Changing a minibinder against DNA topoisomerase III

The target is DNA topoisomerase III from Enterococcus faecium, possibly just one domain of it. Its site spans strands, loops and a little helix, mixing aromatic side chains with lysines and exposed backbone.

Target sequence: MKAASEKQEAARHLGICPKCQEQEVLLYQKVAACTSEACDFKLWTTIAKKKLTATQLKEIIQNSRTSQPVKGLKGQKGSFEATIVLKEDFTTGFEFSEKKKTNFKKRTRRTTK

Starting binder, a 94-residue minibinder: SSDEEEIAVLEFQIEIVDAEEVQAEEQKDALEDNIPELEDEIAAAGGGDAARIARINLKKFKKDLKKIPKKLKKIKKEKKKLKKLLKKVKARAS

In silico complex, binder last:
């Protein structure tokens, strides 16, 4: 249907590029890229083997982070959960919850030096 | 102890670097998949603005794919450094 094709094309537009702030980011099959020749901004649709939804991709482009931690991310030692953020160099990174860092802190003893 | 705290920090840093390595491998796969898809889009479109944009991003994606081996090498080198340091701190703490 023509209406479904227009909806699919509209869904490919993820918002104004956070790096150049002038051109839109267009969604391809496995990567979203700024449409400006002068800008190298990209956002990968699969991060740590987890495919992100269009909503999550828009959140990263518009707000520099997912609104919730993303579950089911895969590392070499198993699954983990993290908020996906844009770093200052406009690459993606992970922000871990205090819950995971609390396990490291529980192993710290109270010791006077 | 301060040794136990150092071990925990290093283990966490290694987890982060492991995730970065997985991510770089996913980026390689994504570029390898999208390049032929863009080539097909260009061939099908003939001319116009959509073909122009596809050619721009095809050029960018090919450039990015060429950078992946060096990116992976840096990540693996950092992971090796962290694992070596972790082993040293664990030996001192025992």
């Amino acid at each position: 249907m023509k209406a479904a094709s227009e909806k699919q094309e509209a869904a490919r537009h993820l918002g104004i590029c956070p790096k150049c702030q002038e051109q839109e980011v267009l969604l391809y099959q496995k990567v979203a890229a700024c449409t400006s020749e002068a800008c190298d901004f990209k956002l990968w649709t699969t991060i740590a083997k987890k495919k992100l939804t269009a909503t999550q991709l828009k959140e990263i482009i518009q707000n520099s982070r997912t609104s919730q931690p993303v579950k089911g991310l895969k590392g070499q030692k198993g699954s983990f959960e993290a908020t996906i953020v844009l770093k200052e160099d406009f690459t993606t990174g992970f922000e871990f919850s205090e819950k995971k860092k609390t396990n490291f802190k529980k192993r710290t003893r109270r010791t006077t030096k | 102890s301060s040794d136990e705290e150092e071990i925990a920090v290093l283990e966490f840093q290694i987890e982060i670097v492991d995730a970065e390595e997985v991510q770089a491998e996913e980026q390689k796969d994504a570029l390898e998949d999208n390049i032929p898809e863009l080539e097909d889009e260009i061939a099908a479109a003939g001319g116009g603005d959509a073909a122009r944009i596809a050619r721009i991003n095809l050029k960018k994606f090919k450039k990015d794919l060429k950078k992946i081996p060096k990116k992976l090498k840096k990540i693996k080198k950092e992971k090796k450094k962290l694992k070596k340091l972790l082993k040293k701190v664990k030996a001192r703490a025992s």

All structures and changes in binding described here are computed, not measured. Each candidate is made from, and compared with, the reference, meaning the best design so far.

Is the S1→E candidate a better binder than the reference?

Prediction: No, they are on par. Neither serine nor glutamate keeps steady contact with the target from this loop position at the binder's tip.

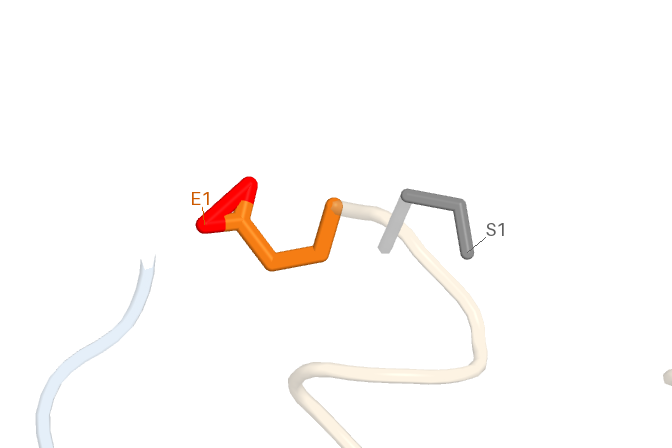
Close-up of S1→E, old binder laid onto the new pose, with the old side chain gray and the new orange; target residues, otherwise blue, are too distant to appear. Here and below, any dashes link polar atoms that lie close in one sampled model; the discussion ignores those that don't recur across predictions.

Is the N34→W candidate a stronger or weaker binder?

Prediction: Weaker. In the binder's first helix, N34 hydrogen-bonds to the backbone of target K30. Tryptophan trades that bond for packing on target Y28 and V31. Despite gains elsewhere, binder L38 and F61 lose Y28, suggesting that the bulky ring displaces its neighbours.

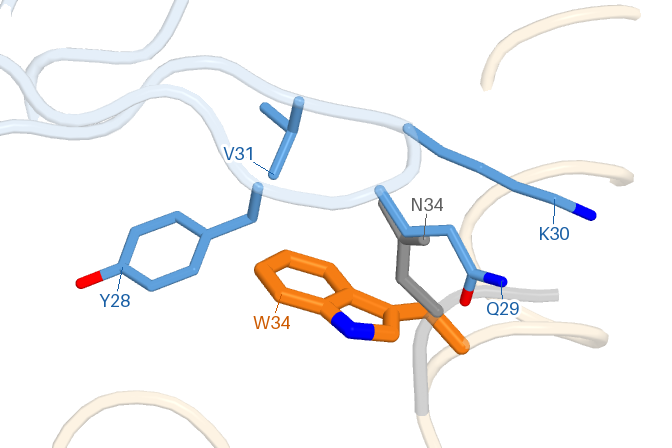
N34→W with target Y28, Q29, K30 and V31.

What is the verdict on D18→V + E21→P + L31→A + F61→I?

Prediction: Very unfavourable, with much weaker binding. No reliable bound structure emerges. In the reference, binder D18 rests on target Q76, L31 on W44, and F61 on Y28, V31, A33 and K42. Smaller side chains could leave gaps and proline could distort the first helix, but their effects cannot be separated.

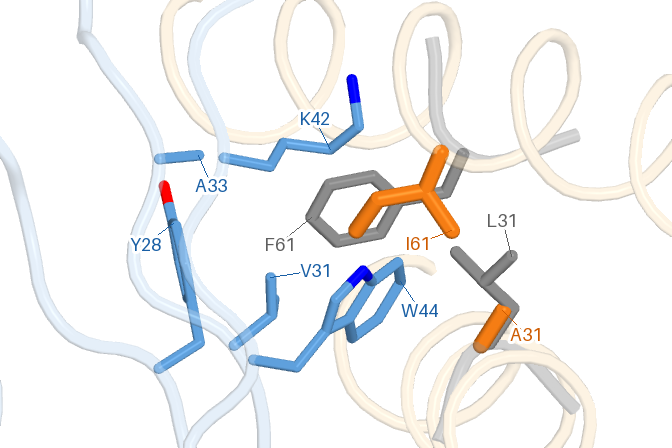
F61→I and L31→A with target Y28, V31, A33, K42 and W44.

Would E15→P + E21→R + A30→L + I53→E disrupt binding?

Prediction: Yes, severely, and the binder's placement becomes uncertain. Binder E15 and E21 have no steady contacts to lose, though proline is a helix breaker. Leucine may crowd the spot where A30 meets target K30 and W44, while glutamate puts a charge where I53 lies against target T35.

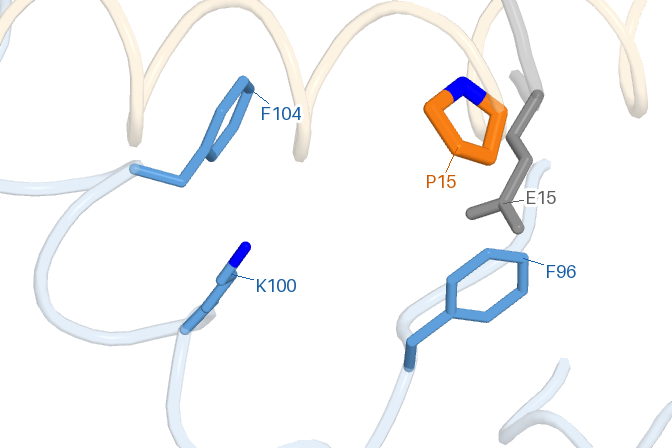
E15→P with target F96, K100 and F104.

If Q27→M is introduced, does binding go down?

Prediction: No, it holds steady. Both side chains lie against target W44 from the first helix, so covering that ring seems not to require glutamine's amide.

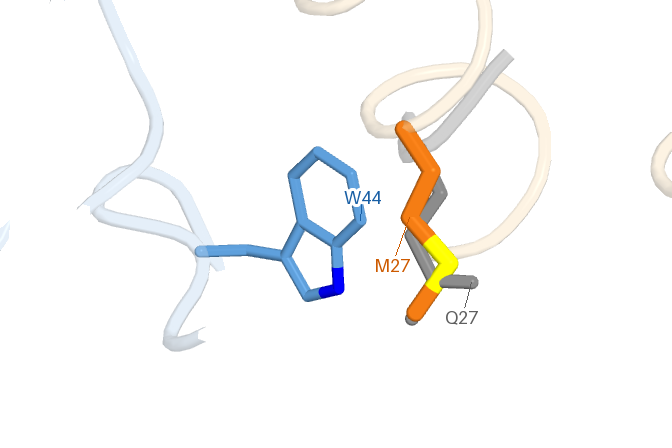
Q27→M with target W44.

Does E15→R + E21→L + D33→E + K60→A weaken or strengthen the association?

Prediction: It weakens it. The binder shifts, with R15 and L21 only grazing the target, while E33 preserves the salt bridge to target K30. In the second helix, alanine cannot replace K60's hydrogen bonds to the backbone of target C34, S36 and C39. That loss is a plausible cause, though it is not isolated.

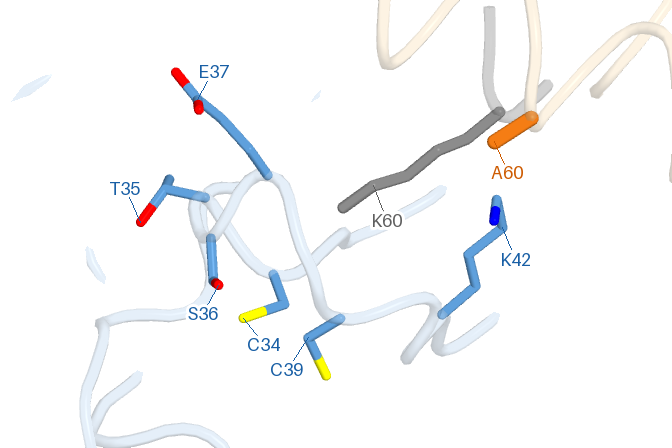
K60→A with target C34, S36, E37, C39 and K42.

Does V22→I make a better binder than the reference?

Prediction: No, they are about level. Valine, in the first helix, touches target A48 and K49, and isoleucine retains only K49. The extra carbon brings no evident benefit.

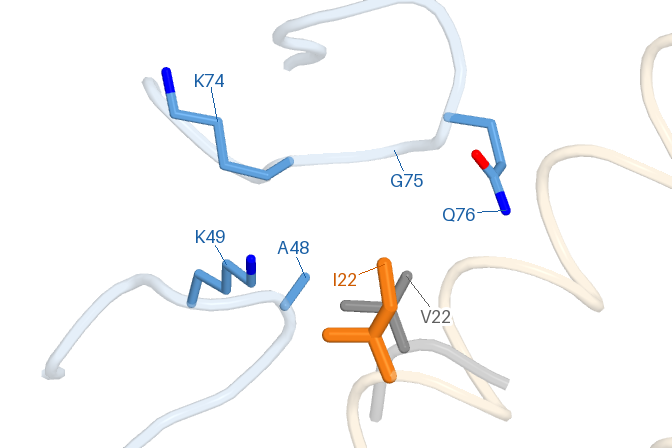
V22→I with target A48, K49, G75 and Q76.

Is binding stronger or weaker with E5→D + A30→H + I56→R + D64→G?

Prediction: Far weaker. The complex cannot be modelled with confidence. Glycine removes binder D64's salt bridge to target K42, and arginine replaces I56 against target E37. Histidine, like leucine earlier, may be too large for binder position 30, but both come with other changes.

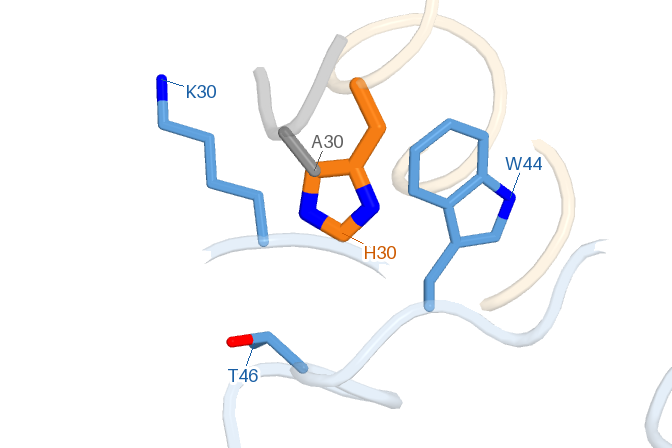
A30→H with target K30, W44 and T46.

What is the verdict on E15→K?

Prediction: Favourable, as binding improves. Neither residue holds a steady target contact here, so the cause is unclear. Further along the first helix, binder D18, V22 and Q23 gain packing on target G75, Q76 and A48 respectively, while F12 loses target F104. Reversing the charge may help reseat the helix. The reference now carries K15.

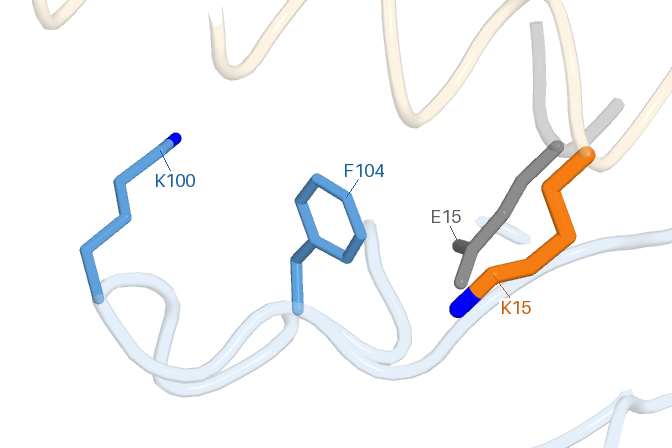
E15→K with target K100 and F104.

Would N34→H disrupt binding?

Prediction: Yes, greatly. In this reference, binder N34 hydrogen-bonds to the backbone of target Q29, whereas histidine finds no lasting contact. As with tryptophan, binder I53 loses target T35 and F61 loses Y28. A ring seems ill suited to this stretch of backbone.

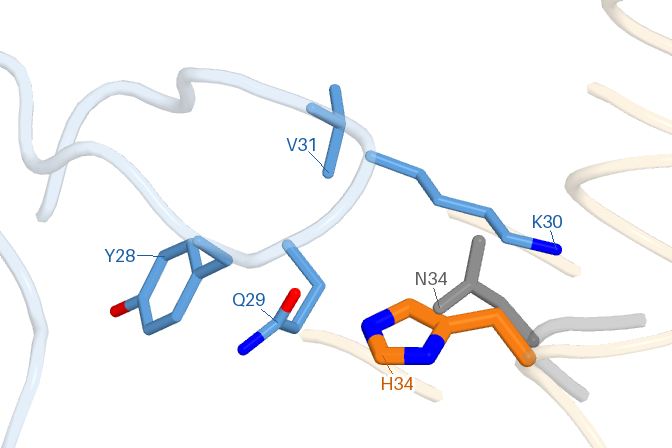
N34→H with target Y28, Q29, K30 and V31.

With E21→N, does binding go down?

Prediction: Yes, it drops. Both residues merely brush target Q76, so their own contacts explain little. The neighbouring binder V22 loses its packing on target G75 and Q76, which suggests an indirect effect.

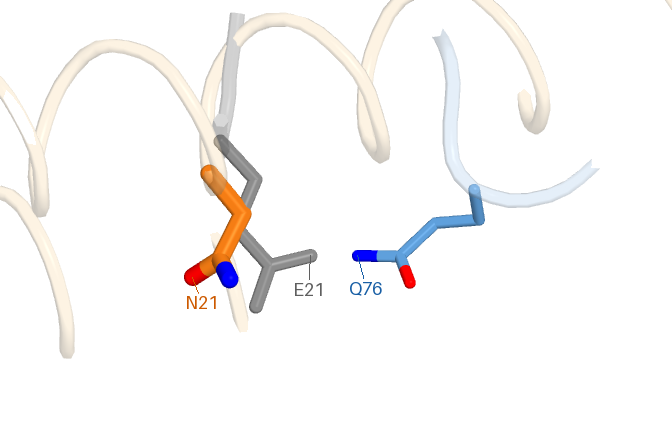
E21→N with target Q76.

Does E37→F in the binder weaken or strengthen the association?

Prediction: It strengthens it. Glutamate in the first helix hardly reaches target Q29, but phenylalanine packs against it, and binder N34 now does too. The broad nonpolar face probably covers this loop better. F37 joins K15 in the reference.

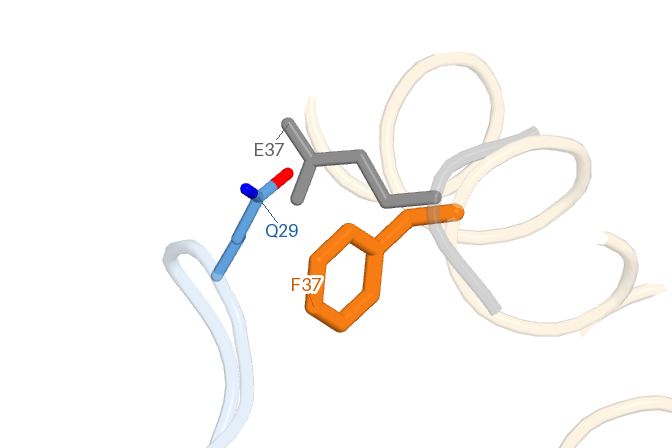
Binder E37→F with target Q29.

Is I16→L + I56→E + K60→R + E78→D a better binder?

Prediction: No, it is far poorer. It yields no dependable bound arrangement. In the reference, binder I16 sits on target F80, F94 and F96. Glutamate at 56 could repel target E37, and arginine may not reproduce K60's bonds to the target backbone. No single change can be blamed.

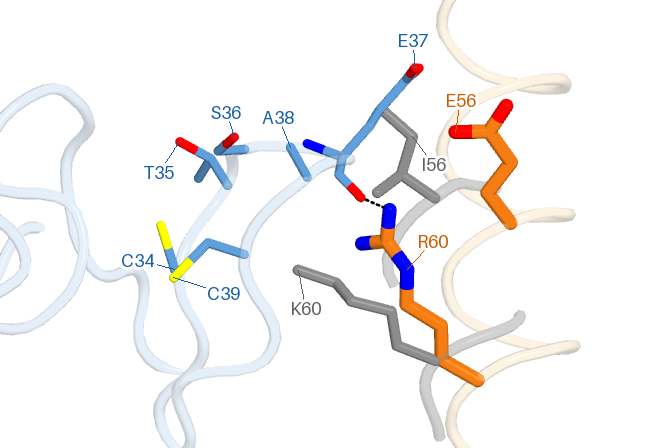
K60→R and I56→E with target C34, S36, E37 and C39.

Is the K15→Q candidate stronger or weaker?

Prediction: Much weaker. Binder K15 now lies against target F80, as does glutamine, but binder D18 loses its hydrogen bonds to the backbone of target Q76 and K77, and V22 loses Q76. Lysine thus outperforms both glutamate and glutamine, perhaps by positioning this part of the helix.

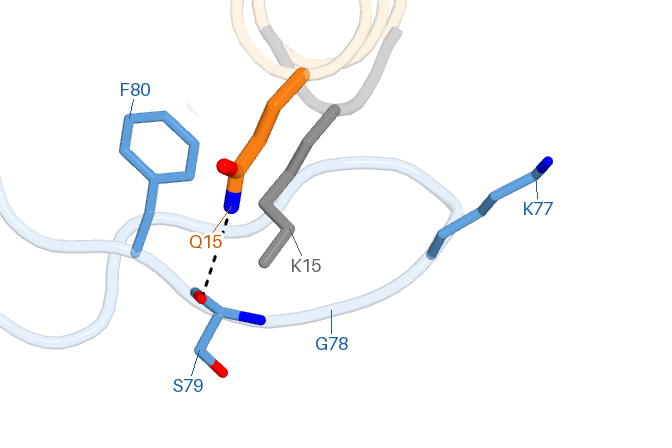
K15→Q with target K77, G78, S79 and F80.

What is the verdict on D64→K?

Prediction: Strongly unfavourable, with binding much reduced. Lysine still touches target K42 from the second helix, but the salt bridge is gone and positive charges face each other. That probably explains the loss, and distant contacts of binder K15 and D18 also disappear.

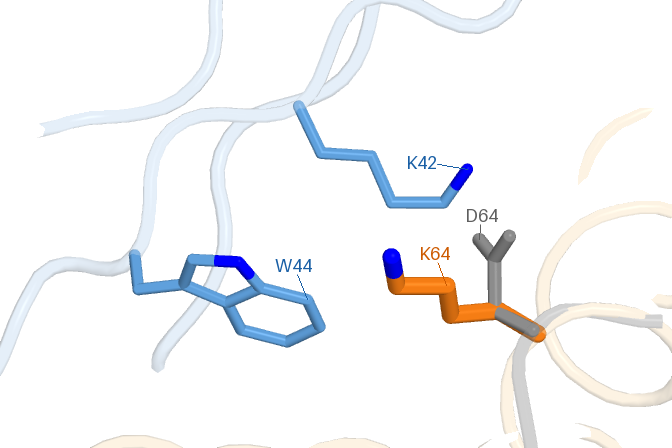
D64→K with target K42 and W44.

Would A19→V disrupt binding?

Prediction: No, binding looks undisturbed. Alanine in the first helix touches target F80, and valine reaches F94 as well. Binder Q23 gains a hydrogen bond to the backbone of target A48, while K15 and D18 lose contacts, so gains and losses may cancel.

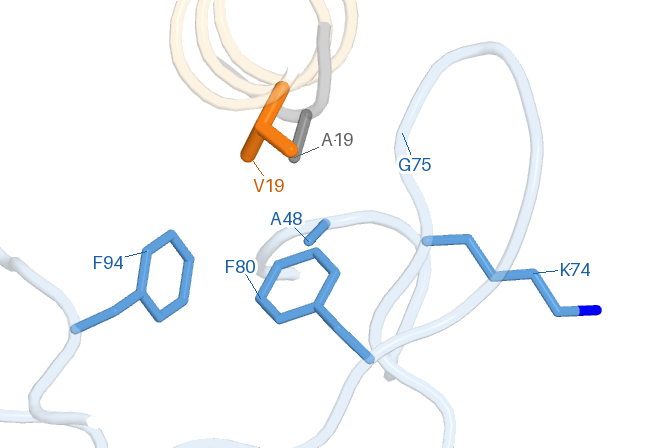
A19→V with target A48, F80 and F94.

If V17→A + E26→D + F37→E + L85→Q is introduced, does binding go down?

Prediction: Yes, it drops sharply. Binder positions 17 and 85 make no steady target contact. The shorter D26 gains a salt bridge with target K49 but loses E26's bond to the backbone of target A48. Restoring glutamate at binder 37 gives up the packing on target Q29, which probably contributes, given the earlier result there.

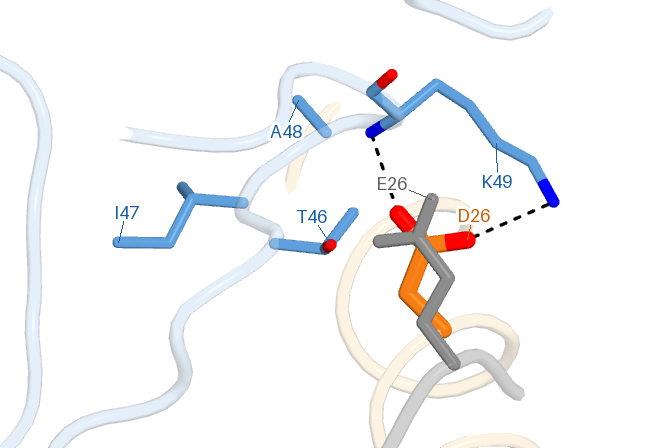
E26→D with target T46, I47, A48 and K49.

Does A19→V + N34→D + A50→K + K70→A weaken or strengthen the association?

Prediction: It strengthens it. Binder N34 bonds to the backbone of target Q29. Aspartate extends this to K30 and V31 and packs on Y28, Q29 and V31, plausibly because a compact carboxylate suits backbone NH groups. In the second helix, K50 adds a salt bridge to target E9, though close to the positive R12. Binder V19 again reaches target F94, and position 70 stays clear of the target. A19→V alone is neutral in the predictions, and none of the others is isolated. All four pass into the reference.

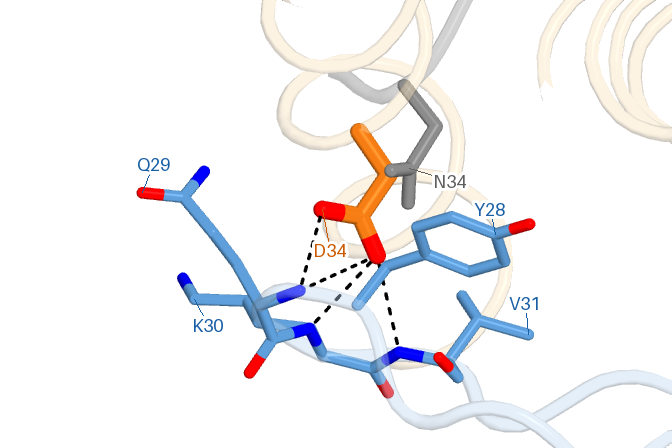
N34→D with target Y28, Q29, K30 and V31.

Is D34→N + L38→I + N57→Q + F61→W a better binder?

Prediction: No, it is poorer. Asparagine at binder 34 keeps its bond to the backbone of target Q29 but not to K30 or V31. Binder I38 still touches target Y28, Q57 loses N57's hydrogen bond to it, and W61 loses F61's contact with target A33. This fits a preference for aspartate at 34 without proving it.

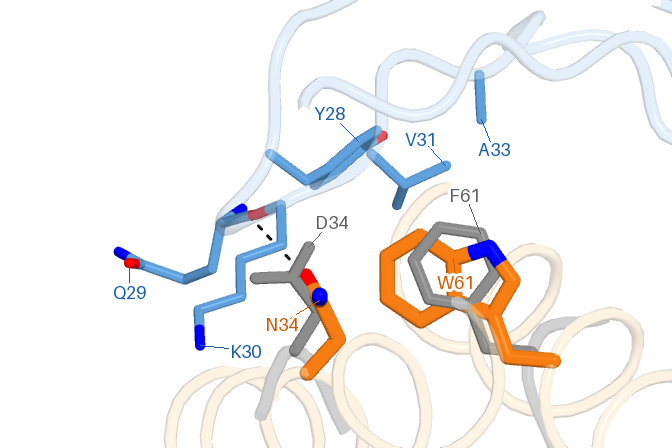
D34→N and F61→W with target Y28, Q29, K30, V31 and A33.

The best design overall carries E15→K + A19→V + N34→D + E37→F + A50→K + K70→A. It is predicted to bind far better than the start, with a confidently modelled interface.

Final binder: SSDEEEIAVLEFQIKIVDVEEVQAEEQKDALEDDIPFLEDEIAAAGGGDKARIARINLKKFKKDLKKIPAKLKKIKKEKKKLKKLLKKVKARAS

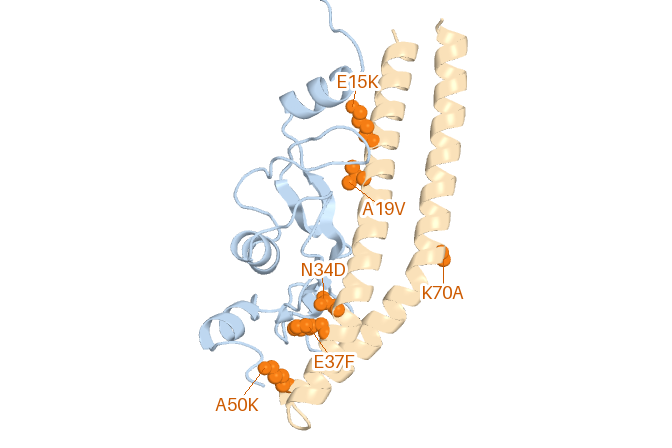
The whole final complex, target pale blue and binder pale orange, with side chains that differ from the start as orange spheres.

What does this target want from a binder?

Along the first helix, the predictions favor nonpolar cover for the target's aromatic residues: binder F12 on F96 and F104, alanine or valine at 19 by F80, and A30 and L31 on W44, where position 27 accepts glutamine or methionine. Single changes support lysine at binder 15, glutamate at 21 and phenylalanine at 37. Position 34 appears to need a compact hydrogen-bonding side chain against target Q29 to V31, with aspartate in the best design. That design also keeps binder E26 on the backbone of target A48 and K49, and D33 paired with target K30.

In the second helix, the predictions favor an acid at binder 64 facing target K42. Less directly, they support N57 and F61 at target Y28, K60 on the backbone of target C34, S36 and C39, and K50 opposite target E9.

They argue against rings at binder 34, glutamine at 15, asparagine at 21 and lysine at 64. Proline in the first helix and bulk at 30 also look risky, although both appear only alongside other changes.